# Minibinder mutations at the surface of LpdD-like chaperone-like domain-containing protein

The target was the LpdD-like chaperone-like domain-containing protein from Veillonella.

Target sequence: MNSYDEMKVKRYTYGVTPYCIQAIVTFVGQDISVTIGGGNRYHIGAVAIATPSESIINPGKTTITTSVMAVLGHKDDVLAKDAAIKLSRHFNTTVTVSVGVHVDDADILDIEKLLENSKLLVEQIIQN

Starting binder sequence: SEKEDIELQIAVLKKQLPLLKKQYDKLKAEKQRIKEENGGLSPEEKKQFEELEEQKEFTKDEIIMTIFALNQAIEELNQ

Structure prediction before any mutation:
């Protein structure tokens, strides 16, 4: 069996309850589809797609073109966009990211922990 | 220079963030005071409570956007 017949899947986890963030990374050929969920209520709040292209203005530099669809609030859309750009730049390929991170009755400290854990989760994906 | 512009942006955001957090804490405390003093809410107190909630949520959104802007600027500086 070769890799073209199967889509490989990797799972990543960072943090502890209620701030645990998980990612499922699916390789679709050389492209990547990522689902990020976390907190104590799973959902999908935003989806982003990012793809690299060569900068016309600065040849040799990569420009990342993105599109974002938000379902709920602007926290998940900013997180999806940020993750898609970072992963697309690192892997030099098309990346989609679907994000839903939620803690019931979240205060500022809860939000900061979720954002930090999400950032560190994306860094784990890059490092592996 | 572009680096100096990014450094100025970071300095501004770092000053803004604690001010926004203080504003958020003030709004949260005022909401709680109204709730504790009455046990139940009159129509006027309900309106005041809802207005404070809206202001608190708006301030929370500003904090979130400030955190993302700060993180993005720091990453740009390190490129």
């Amino acid at each position: 069996m070769n890799s073209y017949d199967e889509m490989k899947v990797k799972r990543y986890t960072y943090g502890v309850t209620p701030y645990c963030i998980q990612a499922i990374v699916t390789f679709v050929g050389q492209d990547i589809s990522v689902t990020i969920g976390g907190g104590n209520r799973y959902h999908i709040g935003a989806v982003a797609i990012a793809t690299p292209s060569e900068s016309i203005i600065n040849p040799g530099k990569t420009t990342i073109t993105t599109s974002v669809m938000a379902v709920l609030g602007h926290k998940d859309d900013v997180l999806a966009k940020d993750a898609a750009i970072k992963l697309s730049r690192h892997f030099n390929t098309t990346v989609t990211v679907s994000v839903g991170v939620h803690v019931d009755d979240a205060d500022i400290l809860d939000i900061e922990k979720l954002l930090e854990n999400s950032k560190l989760l994306v860094e784990q994906i890059i490092q592996n | 220079s572009e680096k100096e512009d990014i450094e100025l942006q970071i300095a501004v955001l770092k000053k803004q963030l604690p001010l926004l957090k203080k504003q958020y804490d003030k709004l949260k405390a005022e909401k709680q005071r109204i709730k504790e003093e009455n046990g139940g809410l009159s129509p006027e107190e309900k309106k005041q409570f809802e207005e404070l909630e809206e202001q608190k949520e708006f301030t929370k959104d500003e904090i979130i956007m400030t955190i993302f802007a700060l993180n993005q600027a720091i990453e740009e500086l390190n490129q």

All structures and outcomes described here were computed by structure prediction, and binding was never measured.

## Helix 2 of the binder

The first mutant, p.Phe68Gln, replaced a ring on the binder's helix 2 that rested against the target's Val78, Leu79 and Leu115. Relative to the starting design, which served as the baseline, it gave a large predicted loss. No reliable binding mode emerged, probably because a polar amide is a poor cover for this hydrophobic patch.

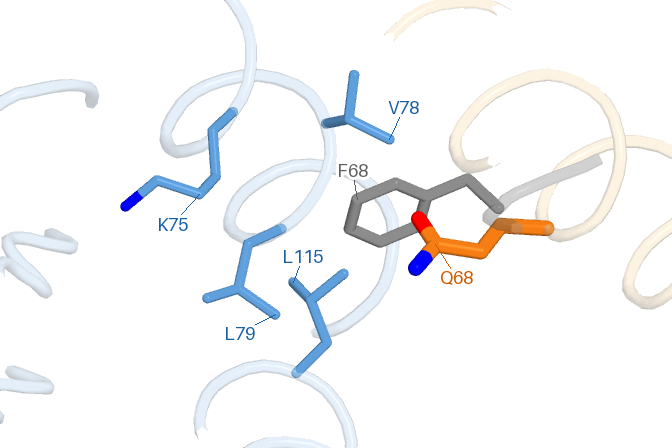
p.Phe68Gln overlaid on the baseline pose near target Lys75, Val78, Leu79 and Leu115, with the old side chain gray, the new one orange and target residues blue. In every panel, a dashed line is a polar contact in that particular model; the text follows the consensus of the predictions, so the two can differ.

The mutations p.Lys56Tyr and p.Gln72Met altered helix 2 residues that had no consistent contact with the target. A large predicted loss followed. The binder could not be placed with confidence, a result the baseline's contacts did not explain.

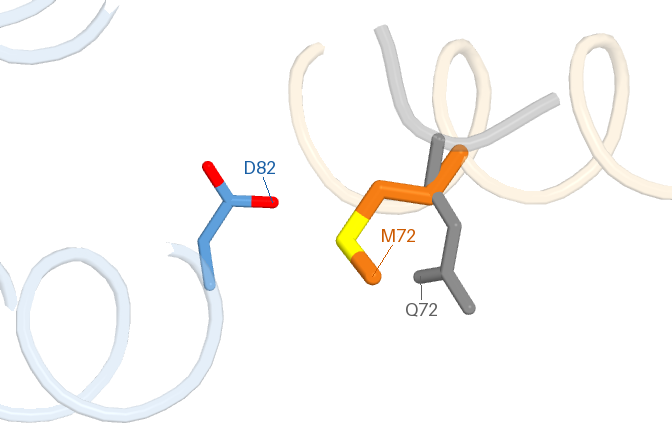
p.Gln72Met beside target Asp82.

In p.Ile64Asp, an isoleucine lying against the target's Ile111 became an acid. The predicted loss was large, and the pose became uncertain. Burying a carboxylate against a hydrocarbon side chain would cost it its water without supplying a partner.

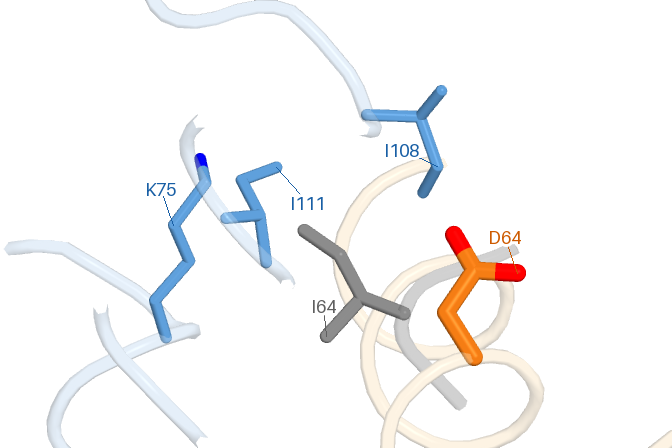
p.Ile64Asp with target Lys75, Ile108 and Ile111.

The neighbouring p.Ile63Ala shortened a side chain that touched the target's Ile108. This brought a predicted gain and became the baseline. Alanine still reached Ile108, so the extra bulk appeared dispensable, and alanine's preference for helices may have helped.

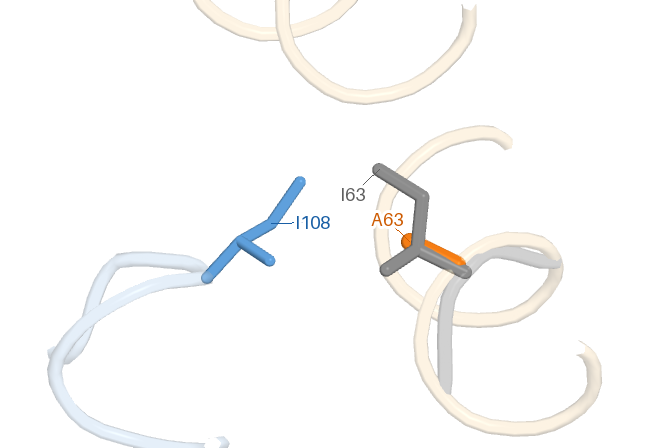
p.Ile63Ala against target Ile108.

## Helix 1 and the charged margins

The next mutant combined p.Leu20Trp, at a helix 1 residue that grazed the target's Ile108, with p.Glu75Asn, at a helix 2 residue salt-bridged to the target's Lys86. It suffered a large predicted loss and had no dependable pose. Crowding by tryptophan or removal of the charge could have been responsible.

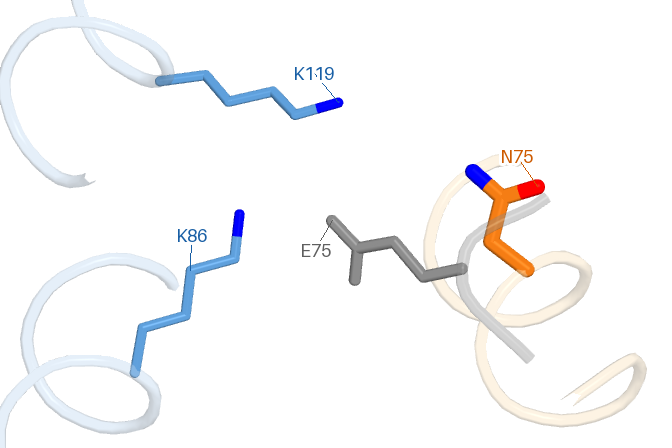
p.Glu75Asn near target Lys86 and Lys119.

Binder Lys21 lay along the target's Ile108 and paired with its Glu112. The mutation p.Lys21Tyr was tested with p.Glu75Asp, which shortened the acid facing target Lys86. Again the predicted loss was large, with no convincing complex. Tyrosine cannot form a salt bridge and aspartate may have fallen short of its partner, but the effects were not separable.

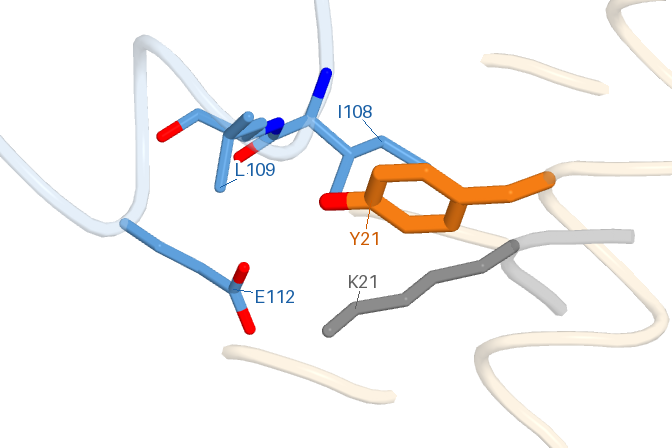
p.Lys21Tyr overlaid on the baseline pose with target Ile108, Leu109 and Glu112.

The pair p.Tyr24Val and p.Asp61Thr removed a helix 1 ring covering the target's Asp107 and Ile108, and a helix 2 acid that only brushed its His74. The outcome was a large predicted loss, leaving the binder's position unresolved. Valine probably could not span the same surface, although the threonine may have contributed.

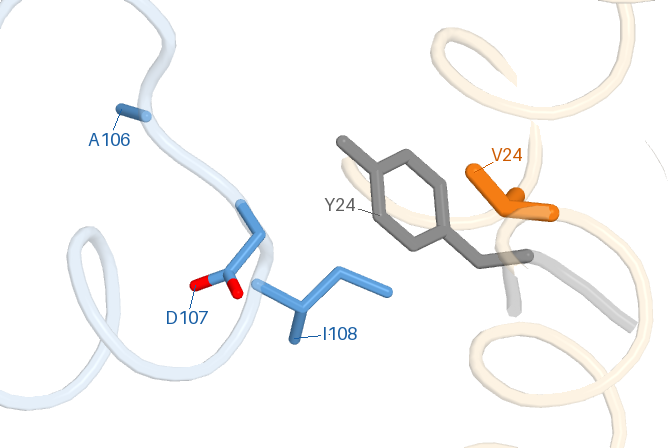
p.Tyr24Val overlaid on the baseline pose with target Ala106, Asp107 and Ile108.

## The target's Val78 patch and surrounding positions

With p.Met65Glu and p.Phe68Ile, a methionine in faint contact with the target's Val78 was exchanged along with the ring on its Val78, Leu79 and Leu115. The mutant showed a predicted gain and was adopted as the baseline. Glu65 hydrogen-bonded to target His74, while Ile68 retained contact with Val78. A smaller nonpolar residue thus seemed sufficient at position 68, though neither mutation could be credited alone.

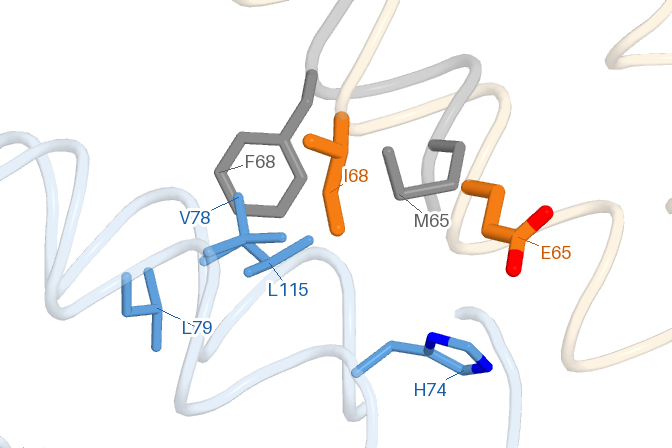
p.Phe68Ile and p.Met65Glu with target His74, Val78, Leu79 and Leu115.

Next, p.Ile64Phe and p.Ile68Leu replaced the isoleucines touching the target's Ile111 and Val78, respectively. A predicted loss resulted. Phe64 reached target Lys75, Val78, Ile111 and Leu115, Leu68 stayed on Val78, and nearby binder residues added packing. However, binder Lys28 lost its salt bridge to target Asp107, and binder Glu65 its bond to His74. The larger ring may have displaced the binder enough to offset the added contact.

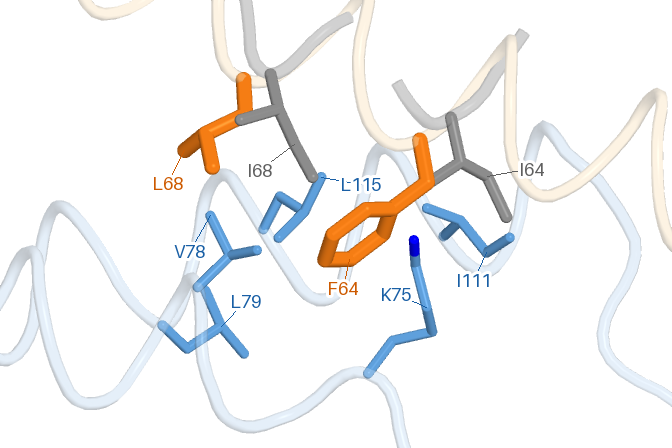
p.Ile64Phe and p.Ile68Leu among target Lys75, Val78, Leu79, Ile111 and Leu115.

The mutation p.Asp25Asn neutralised a helix 1 residue with no persistent target contact. The prediction was essentially unchanged, and the baseline was kept. Asn25 also stayed clear of the target. The bond from binder Glu65 to target His74 disappeared, suggesting that it contributed little.

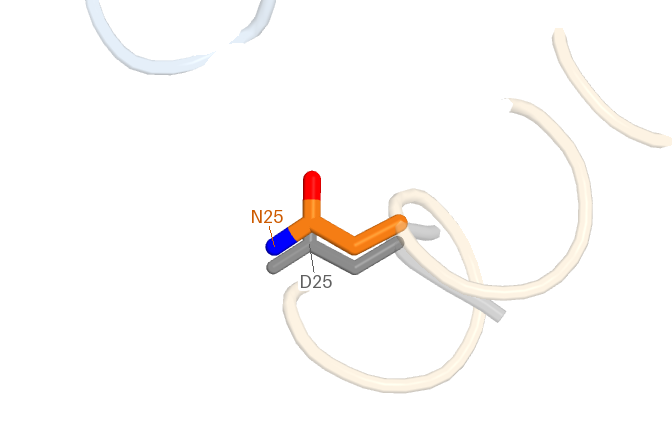
p.Asp25Asn, with no target residue near enough to be drawn.

## The target's Asp105–Asp107 loop and flanking helices

Binder Lys28 formed a salt bridge with the target's Asp107, and binder Glu75 formed one with its Lys86 while lying near its Asp82. Introducing p.Lys28Leu and p.Glu75Lys produced a large predicted loss. No pose was trustworthy. Both ion pairs had been removed, and repulsion between the new lysine and target Lys86 may have outweighed any attraction to Asp82.

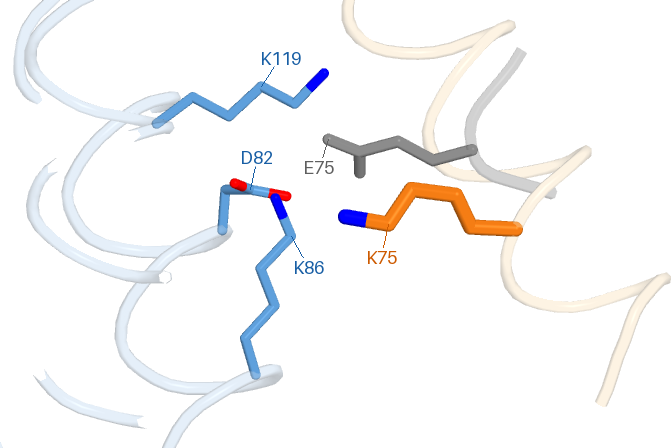
p.Glu75Lys overlaid on the baseline pose with target Asp82, Lys86 and Lys119.

The mutant carrying p.Lys60Ile and p.Ile64Thr changed a helix 2 lysine that bonded to the backbone of target Ala106 and touched Ile108, together with the isoleucine on target Ile111. It too gave a large predicted loss and no settled pose. Isoleucine has no side-chain hydrogen-bond donor, and threonine, like aspartate earlier, brought polarity to a nonpolar contact.

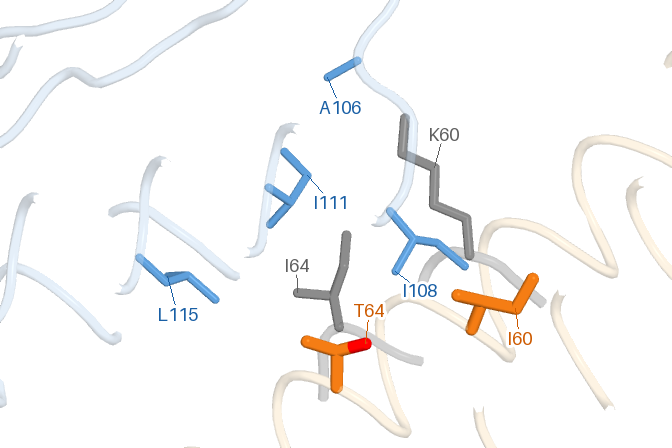
p.Lys60Ile and p.Ile64Thr overlaid on the baseline pose with target Ala106, Ile108, Ile111 and Leu115.

In another mutant, p.Lys28Phe removed the salt bridge to target Asp107, while p.Ala63Ile restored the original residue beside target Ile108. This predicted gain set a new baseline. The pose shifted, with Phe28 lying across target Asp105, Ala106 and Asp107, and Ile63 only skimming Ile108 and Ile111. Binder Tyr24 gained packing on Ile111 and a bond to the Ala106 backbone, and binder Lys31 paired with Asp105. Binder Lys60 lost its bond to Ala106, Ile64 left Ile111, and Glu65 no longer bonded to His74. A flat ring plausibly suited the loop's surface, but its effect was not isolated.

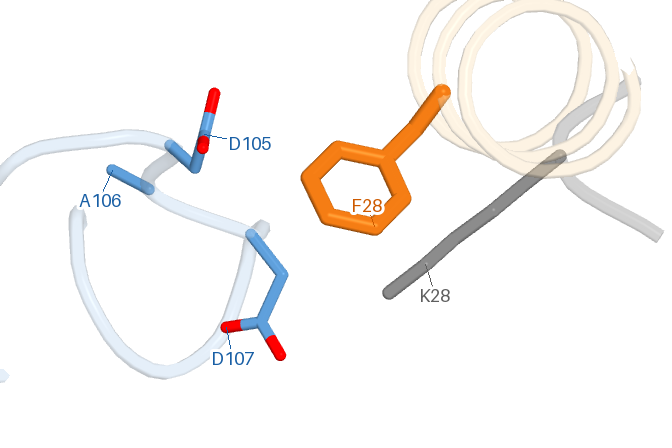
p.Lys28Phe against target Asp105, Ala106 and Asp107.

Binder Lys60, now resting on the target's Ile111, was changed alone in p.Lys60Val. The predicted loss was large, and confidence in the pose collapsed. As with isoleucine, a short, branched residue may have lacked the reach or charge of lysine.

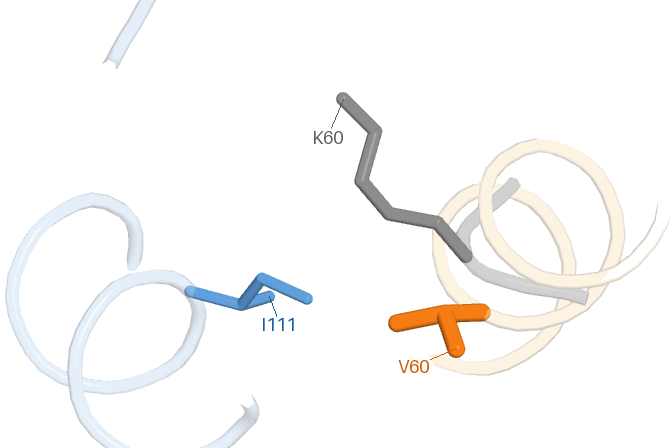
p.Lys60Val overlaid on the baseline pose beside target Ile111.

The mutations p.Tyr24Ile and p.Ile68Tyr removed the ring that engaged target Ala106, Asp107, Ile108 and Ile111, and enlarged the residue on target Val78, Leu79 and Asp82. Together they caused a large predicted loss, without a credible binding mode. Isoleucine, like valine, lacks tyrosine's ring and hydroxyl, while Tyr68 may have been too bulky or polar for the shifted pose.

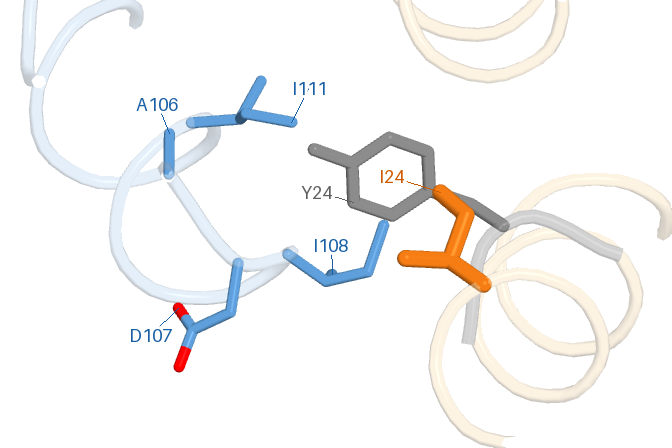
p.Tyr24Ile overlaid on the baseline pose with target Ala106, Asp107, Ile108 and Ile111.

The reversion p.Phe28Lys took the ring off the target's loop and was accompanied by p.Gln72Met, at a glutamine now hydrogen-bonded to target Asp82. A large predicted loss ensued. Lys28 made only marginal contact with Asp107, as did Met72 with Asp82, and binder Lys31 lost its salt bridge to Asp105. Both ends of the interface seemed to have loosened.

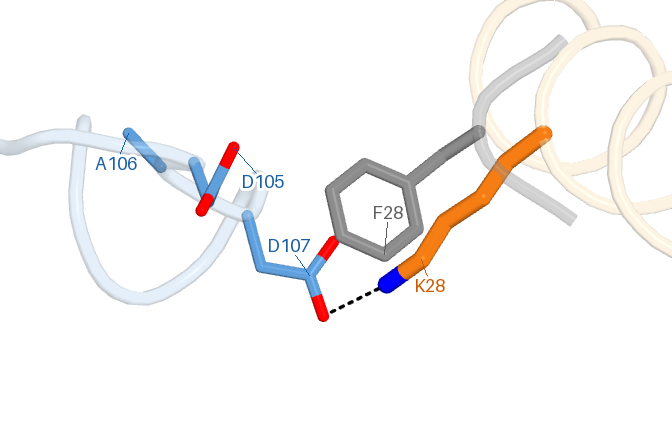
p.Phe28Lys with target Asp105, Ala106 and Asp107.

## Helix 2 beside the target's Leu115 and Asp82

The conservative p.Ile67Leu altered a side chain seated on the target's Leu115. It registered a predicted loss. Leu67 kept that contact and binder Ile64 regained target Ile111, so the contacts offered no explanation.

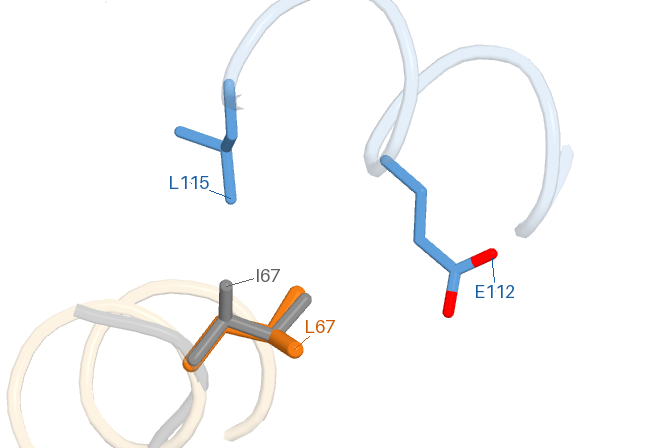
p.Ile67Leu near target Glu112 and Leu115.

The pair p.Asn71Ala and p.Gln72Val replaced an asparagine glancing off the target's Lys119 and the glutamine bonded to its Asp82. This also gave a predicted loss. Ala71 made no stable contact and Val72 scarcely reached Asp82. Like methionine, valine could not donate the hydrogen bond, which was a likely contributor.

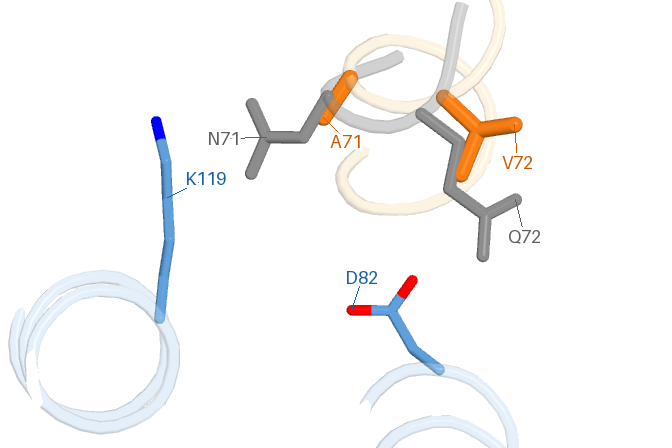
p.Gln72Val and p.Asn71Ala with target Asp82 and Lys119.

## What the target wants from a binder

The best design carried p.Lys28Phe, p.Met65Glu and p.Phe68Ile, with isoleucine restored at position 63. It showed a large predicted gain over the start and a confidently modelled interface.

Final binder sequence: SEKEDIELQIAVLKKQLPLLKKQYDKLFAEKQRIKEENGGLSPEEKKQFEELEEQKEFTKDEIIETIIALNQAIEELNQ

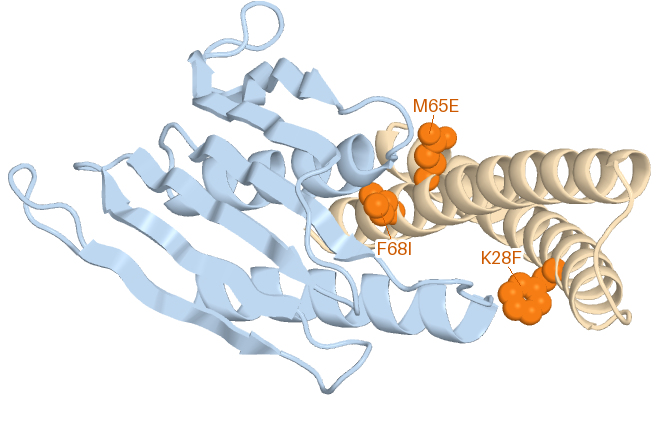
The final complex, with the target pale blue, the binder pale orange and side chains that differ from the start as orange spheres.

The predictions favored medium-sized nonpolar residues on helix 2: Ile64 and Ile67 against the target's Leu115, and Ile68 against its Val78 and Leu79. Position 63 accommodated alanine or isoleucine, depending on context. On helix 1, they favored aromatic rings, Tyr24 and Phe28, over the target's Asp105–Ile108 stretch.

Around this core, the favored binder residues were mostly long and polar. Lys21 paired with target Glu112, Lys31 and Lys35 with Asp105, and Glu75 with Lys86, while Gln72 bonded to Asp82, Lys60 rested on Ile111 and Glu65 on Val78.

The predictions disfavored polar residues at positions 64 and 68, branched aliphatic residues at 24 and 60, leucine at 67, and replacement of Lys21, Gln72 or Glu75. Much of this evidence came from paired mutations, and only p.Phe68Gln, p.Ile64Asp, p.Lys60Val and p.Ile67Leu tied a predicted loss to a single change.